Mutating a minibinder against a Pseudomonas DUF1795 protein

A proline stands at the start of a helix on the target, a DUF1795 domain-containing protein from Pseudomonas. The site runs along that helix and across neighbouring strands rich in arginine.

The target sequence is MRSSSIYDRLAQRRQTPEPAPEQPPQAPEAAPPCPAPAAGLLREGANGVTLAGLLVALPEAYGVRGIEVTLERNGRPLALGLKKRPAPEQLGLDQAMDSLLASLEKRHADLRIVRRAPRQLAGHPAQQVDYLYRDGQQARHGRVVGALLPLAGGPRQWLSLSTVLDPNPAELAEWLIDFDAMLDELRLA

The starting minibinder, 64 residues long, is GEDEEELEEFDEEFLEEIILFYWDNKEEFKKFVKEYRNSKKFKNKKEFKKRLKKLLKKFKKKKK

Here is the predicted structure of the unmutated complex.
């Protein structure tokens, strides 16, 4: 309903004796940019997402449940995943993390939890888990951080941030530090 | 044996020690990694690993 009002106004203007003034209306007026975050790589909005400066319109029935990005460091890729879903009202943080770890253990029968510890994420209680598992003969390091957050001021979301990398000890050491710094700087918009 | 170099590719215990050391000694770990990042002599991954093992051995003795 709202999306048709602009075209209706243009049609009404054609009824005037001077269609499209001698200087036609500049394209800037016809395409005012949606107010997008200035630096957002990805922003979920009511009617779409902005991805790397591109506005992707999403129908109302579609919602973003996850984002996966490939980061590059020293020419080597690593994956960062984010998933979110509405949290049931009675879901506790321990319970949510237990369920997530059970899913991980189901996927990786030899999964080994190295450290499970509390932390803060965007000023809210969270839990962080570092784990190891085998992928064939290759050891893999994973980290997941989970929190119950009131994203966009709406209902609580169960949000998880995860990474998995093929660890070289030096790259693991650097990533542990760098990822913690990134996590420490996270904020709710 | 002397084939422990091949076992380093599957050395989950060393990776576990790195993670645990970081969580228990974040500032010391950051200092060590910063020294590695600032030195062109130590961009060798094997040299970093040797120095880190030495640091972890020190940490184990301090836990007593």
């Amino acid at each position: 309903m709202r999306s048709s009002s602009i075209y209706d106004r243009l049609a009404q203007r054609r009824q005037t004796p001077e269609p499209a003034p001698e200087q036609p209306p500049q394209a800037p007026e016809a395409a005012p940019p949606c107010p997008a975050p200035a630096a957002g790589l990805l922003r979920e909005g009511a009617n779409g997402v902005t991805l790397a400066g591109l506005l992707v319109a999403l129908p109302e029935a579609y919602g973003v449940r996850g984002i996966e990005v490939t980061l590059e460091r020293n020419g080597r890729p690593l994956a960062l995943g984010l998933k979110k879903r509405p949290a049931p009202e009675q879901l506790g943080l321990d319970q949510a993390m237990d369920s997530l770890l059970a899913s991980l253990e189901k996927r990786h029968a030899d999964l080994r939890i190295v450290r499970r510890a509390p932390r803060q994420l965007a000023g809210h209680p969270a839990q962080q888990v570092d784990y190891l598992y085998r992928d064939g003969q290759q050891a893999r390091h994973g980290r997941v951080v989970g929190a119950l957050l009131p994203l966009a001021g709406g209902p609580r979301q169960w949000l998880s941030l995860s990474t998995v990398l093929d660890p070289n000890p030096a790259e693991l050491a650097e990533w542990l530090i760098d990822f913690d710094a990134m996590l420490d700087e996270l904020r709710l918009a | 044996g002397e084939d422990e170099e091949e076992l380093e590719e599957f050395d989950e215990e060393f990776l576990e020690e790195i993670i645990l050391f970081y969580w228990d000694n974040k500032e010391e770990f950051k200092k060590f990694v910063k020294e590695y990042r600032n030195s062109k002599k130590f961009k060798n991954k094997k040299e970093f690993k040797k120095r880190l093992k030495k640091l972890l051995k020190k940490f184990k003795k301090k836990k007593k």

Every structure and binding outcome here is a computed prediction, and none has been measured in the laboratory.

The proline is the target's Pro169. The binder's first helix passes it and crosses the strands, the second lies along the target helix, and the third reaches back to the proline's end of the site. Each mutant is compared with the parent sequence, meaning the best design so far.

What does F10Y do, in the loop before the binder's first helix? Predicted affinity stays about the same. Phe10 rests against the target's Gln137, whereas the tyrosine touches Gln138 and Ala139 and hydrogen bonds to Gln138. A new hydrogen bond may be worth little when water can satisfy the same groups. The mutation is not kept.

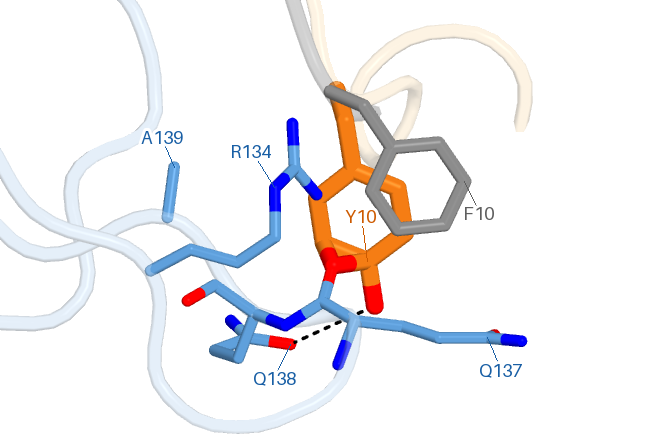
F10Y, with the old side chain in gray, the new one in orange, and target residues Arg134, Gln137, Gln138 and Ala139 in blue. The close-ups each come from a single predicted structure, whose polar contacts are dashed; the description keeps to bonds found in a majority of the models.

How does the same exchange fare in another binder loop, as F42Y? This mutant comes out level in the prediction and is set aside. Phe42 has no lasting partner on the target, while the tyrosine hydrogen bonds to Glu174. Elsewhere, the binder's Phe10 and Tyr36 lose touch with the target's Gln137 and Ala170, which may cancel any gain.

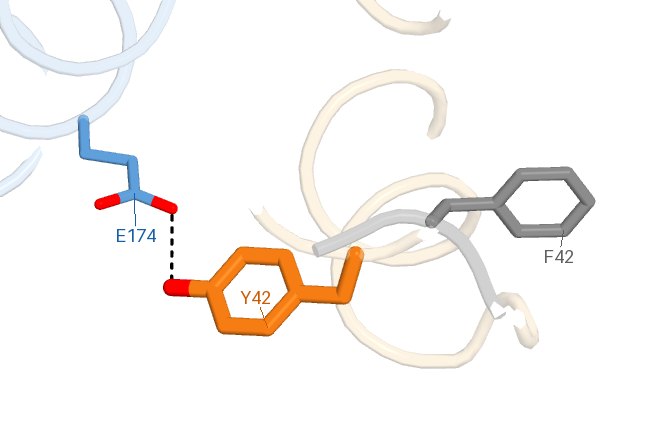
F42Y beside the target's Glu174.

What happens when E16A shortens a side chain in the first helix? Predicted affinity rises. Glu16 forms a salt bridge with the target's Arg112 and lies against Val114. Alanine keeps the valine contact, and the binder's Glu13 picks up the arginine. The binder's Leu20 also reaches Arg115 and its Lys45 pairs with Glu171, although its Tyr22 loses a hydrogen bond to the target backbone at Leu176. A nonpolar side chain probably suits the valine better than a carboxylate does, especially when a neighbour can supply the charge. E16A joins the parent sequence.

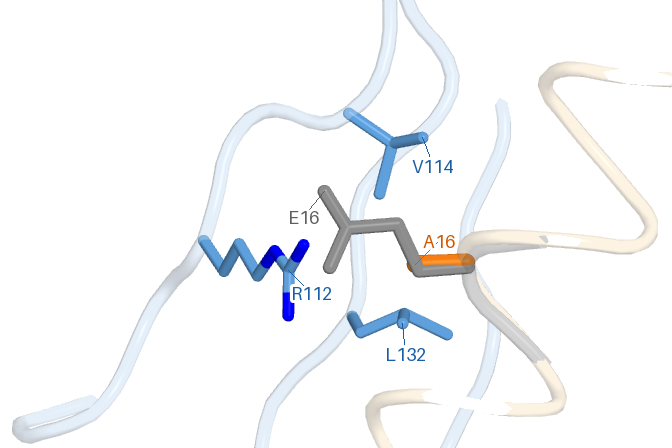
E16A with target residues Arg112, Val114 and Leu132.

Where does V33D, in the second helix, leave the design? It comes out behind in the prediction, so valine stays. Val33 sits against the target's Glu174 and Ile177. Aspartate still touches the isoleucine but brings a negative charge close to the glutamate. Repulsion and the cost of partly burying a charge are the likely penalties, and the return of the binder's Tyr22 hydrogen bond to Leu176 does not make up for them.

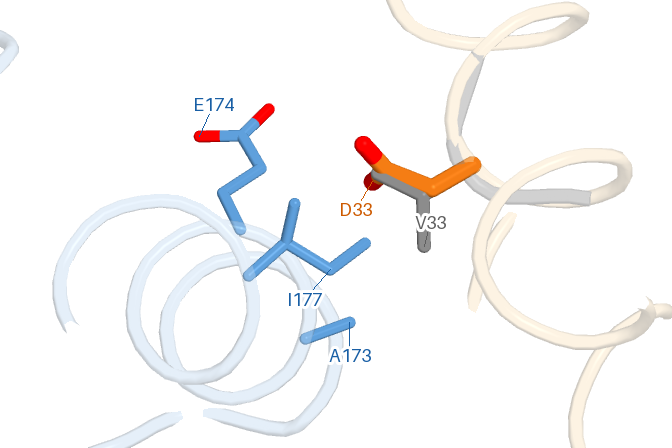
V33D with target residues Ala173, Glu174 and Ile177.

What comes of K45A, in the third helix? Computed binding hardly moves, and the parent sequence stands. Lys45 pairs with the target's Glu171 but also lies near the positive Arg76. Alanine makes no steady contact, and a few contacts elsewhere lapse. Removing an attraction and a repulsion together may leave the balance unchanged.

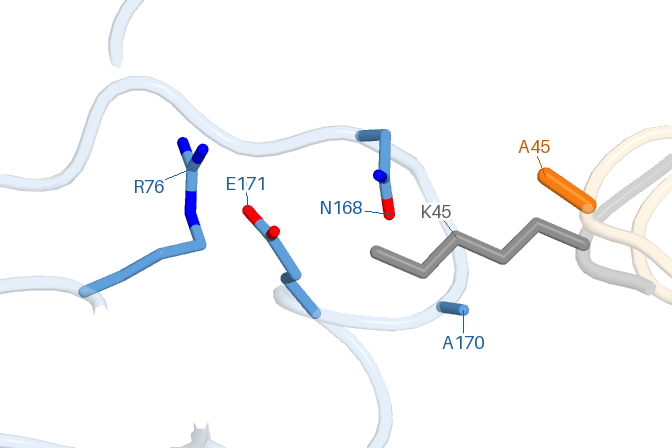
K45A with target residues Arg76, Asn168, Ala170 and Glu171.

How does the first helix take F14P? Predicted affinity falls sharply, and the mutant is dropped. The ring of Phe14 lies against the target's Pro169, a contact the new proline fails to hold. The binder's Phe10, Glu12 and Leu20 also lose interactions with Arg134, Arg112 and Arg115, respectively. Proline restricts the backbone and lacks an amide hydrogen, so it may disturb the helix as well as remove the aromatic surface.

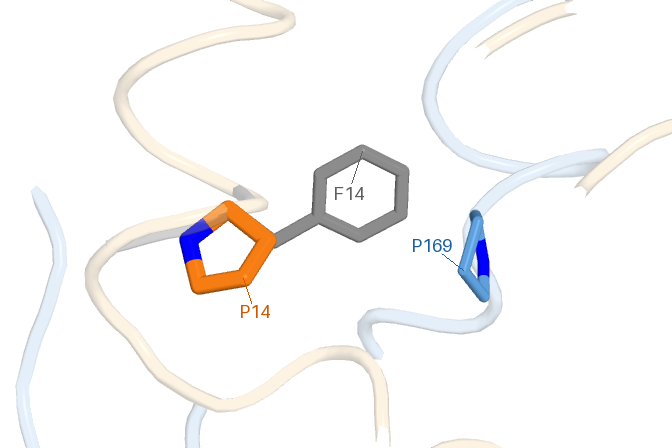
F14P beside the target's Pro169.

What about trading one aromatic for another with W23Y, further along that helix? Computed binding goes up. Trp23 touches the target's Arg115 and Gln128 and hydrogen bonds to Asp130. Tyrosine lies against Arg115 and Asp130 and hydrogen bonds to Gln128, Asp130 and Arg143. Its hydroxyl can both donate and accept, whereas the indole nitrogen only donates, which plausibly makes it a better match for this polar cluster. The binder's Asp24 loses its salt bridge to Arg115 along the way. The parent sequence now carries E16A+W23Y.

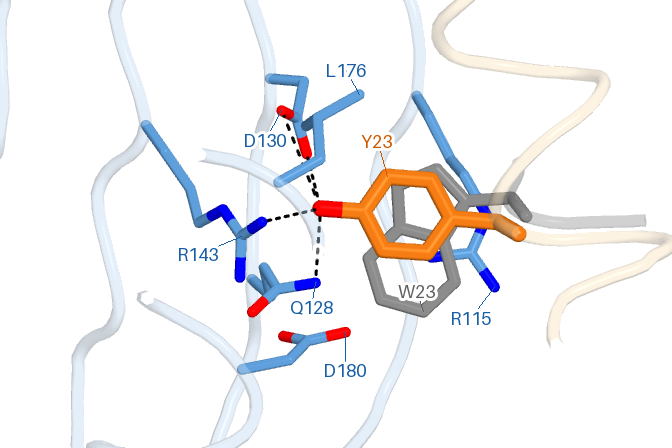
W23Y among target residues including Arg115, Gln128, Asp130 and Arg143.

On this background, what does F10Y do? Predicted affinity is again essentially unchanged, and phenylalanine stays. Either ring now rests on the target's Arg134 and Ala139, and the added hydroxyl finds no hydrogen bond across the interface.

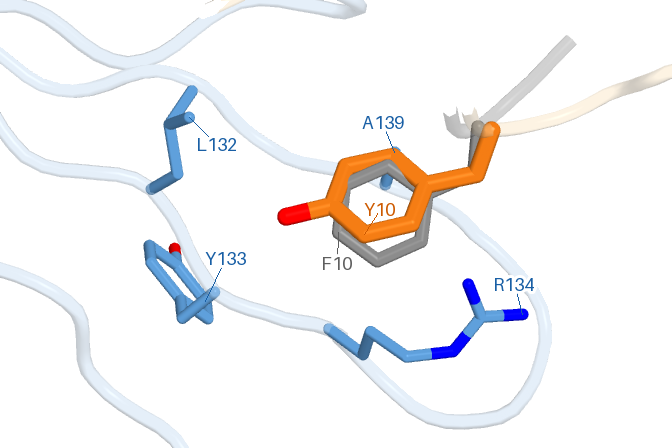
F10Y with target residues Leu132, Tyr133, Arg134 and Ala139.

How does K30R play out in the second helix? The prediction is about even, so lysine is retained. Both side chains lean on the target's Ile177, presumably through their hydrocarbon stems, and neither forms a salt bridge with the target.

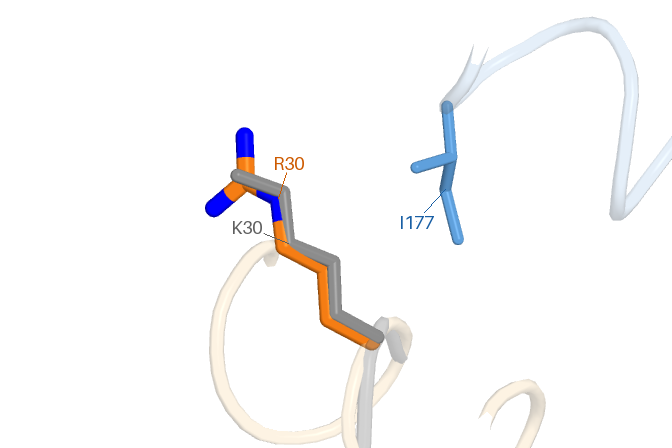
K30R beside the target's Ile177.

What follows when A16I adds bulk to the first helix? Computed binding holds steady, and alanine remains. Isoleucine keeps the contact with the target's Val114 and extends to Leu132, while the binder's Glu12 stops lying against Arg112. The earlier gain at this position therefore seems to come from removing the glutamate, with small size mattering little.

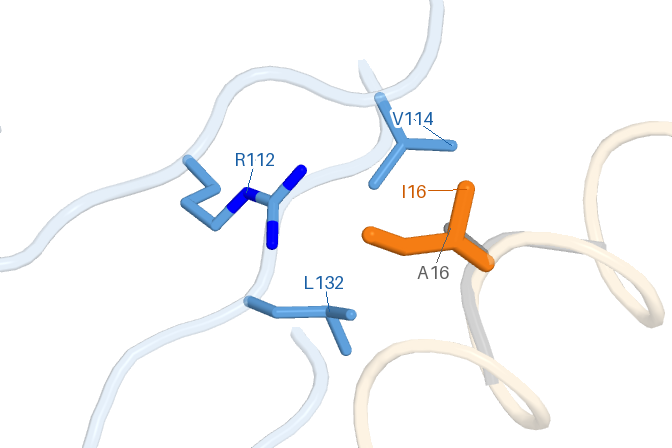
A16I with target residues Arg112, Val114 and Leu132.

What is the effect of F48Y, in the third helix? This mutant falls behind in the prediction and is discarded. Phe48 covers the target's Pro169, Ala170 and Ala173, but tyrosine keeps only Ala170. These nonpolar side chains offer a hydroxyl no partner, so the ring probably shifts to accommodate it.

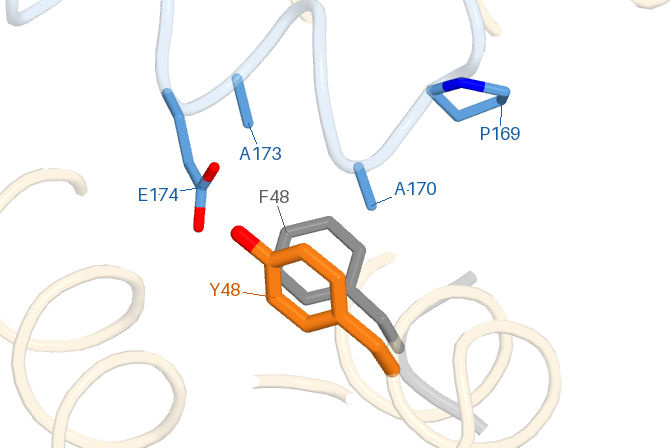
F48Y with target residues Pro169, Ala170, Ala173 and Glu174.

What if K45D reverses a charge in the same helix? Predicted affinity barely changes, and the mutation is not adopted. Lysine is attracted to the target's Glu171 and repelled by Arg76, while aspartate forms a salt bridge with Arg76 instead. Since lysine, alanine and aspartate all fare alike, this position appears to contribute little.

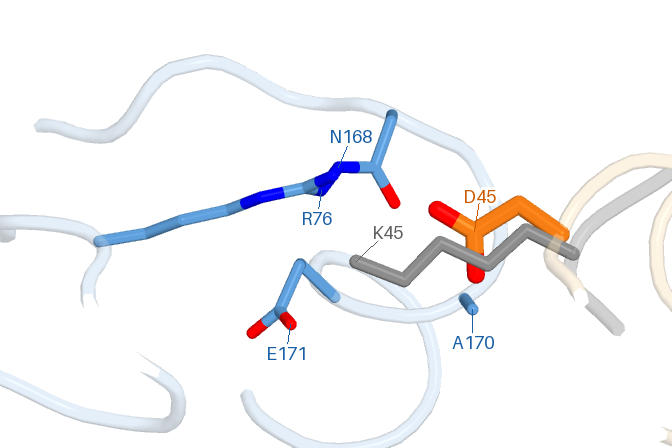
K45D with target residues Arg76, Asn168, Ala170 and Glu171.

How does E13D, a shorter acid in the first helix, compare? It finishes level with the parent sequence in the prediction, and glutamate stays. Both acids form the salt bridge with the target's Arg112, whose long, flexible side chain can presumably absorb the difference in reach.

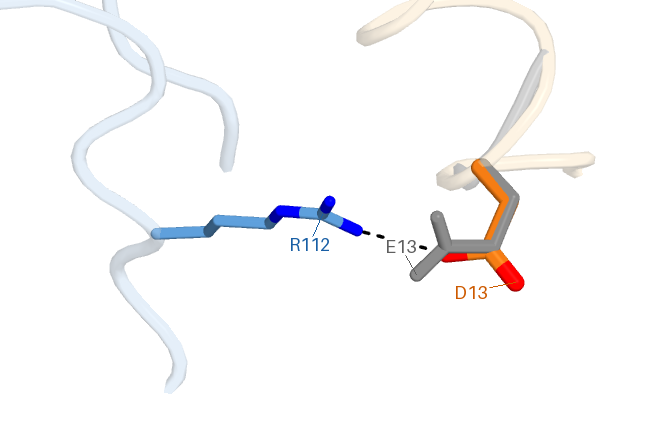
E13D beside the target's Arg112.

What happens when F10E puts an acid in the binder's opening loop? Computed binding is much the same, and the parent sequence is unchanged. Phenylalanine's contacts with the target's Arg134 and Ala139 disappear, and glutamate only grazes Pro167, Asn168 and Pro169. Meanwhile the binder's Glu12 moves from Arg112 to Leu132, and its Leu15 meets Leu172. Either these shifts compensate or the ring adds little in the first place.

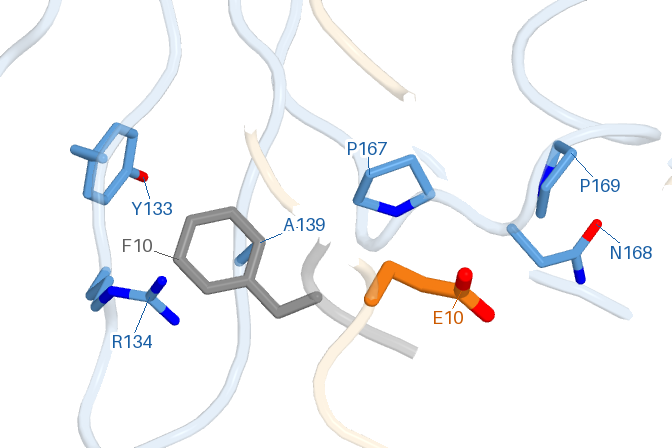
F10E among target residues including Arg134, Ala139, Pro167 and Pro169.

And what does F14H do in the first helix? Computed binding goes down, so phenylalanine stays. Where Phe14 rests on the target's Pro169, the smaller, more polar histidine only brushes it. Both replacements tried here give up most or all of that contact, which suggests that it matters. The heavier loss with proline may reflect an added cost to the backbone.

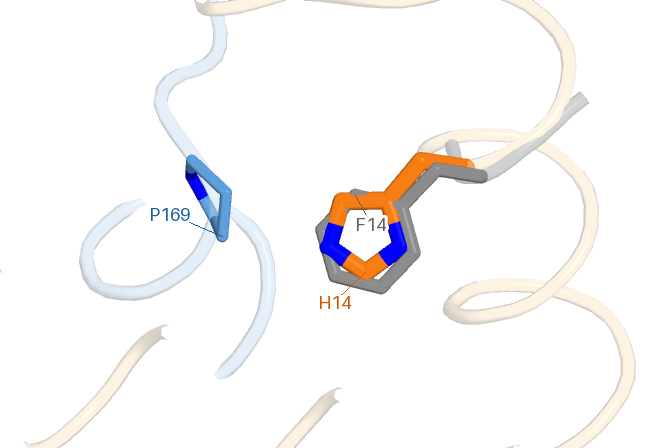
F14H beside the target's Pro169.

The best design overall is E16A+W23Y, which comes out ahead of the start in the prediction and has a confidently modelled interface.

Its sequence is GEDEEELEEFDEEFLAEIILFYYDNKEEFKKFVKEYRNSKKFKNKKEFKKRLKKLLKKFKKKKK

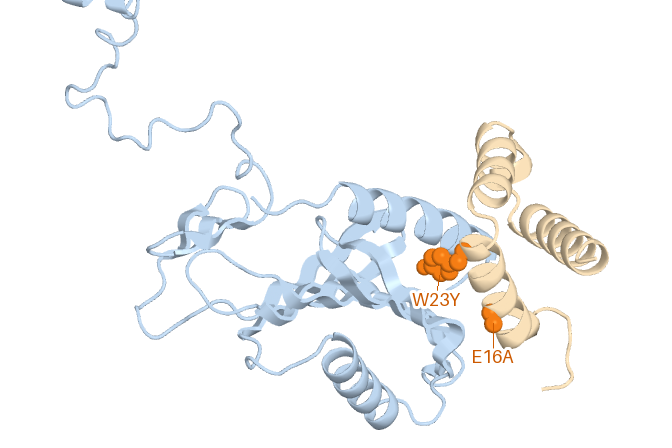
The whole final complex, with the target in pale blue, the binder in pale orange, and the side chains changed by E16A+W23Y as orange spheres.

So what does this target want from a binder? The predictions favor phenylalanine at binder positions 14 and 48, covering the target's Pro169. Over the strands, they favor a nonpolar residue at 16, either alanine or isoleucine, against Val114, and tyrosine at 23 to hydrogen bond with Gln128, Asp130 and Arg143. Along the target helix, they prefer valine to an acid at 33.

The modelled interface also rests on the binder's nonpolar Leu15, Ile18, Ile19, Leu20 and Phe29, on its Tyr22 and Lys26 meeting the target's Asp180, and on its Arg37 pairing with Glu174 and Asp178, though no mutant tests these. Binder positions 10, 13, 30, 42 and 45 tolerate the changes tried without benefiting from them. The predictions argue against proline or histidine at 14, an added hydroxyl at 48, and a negative charge at 16 or 33.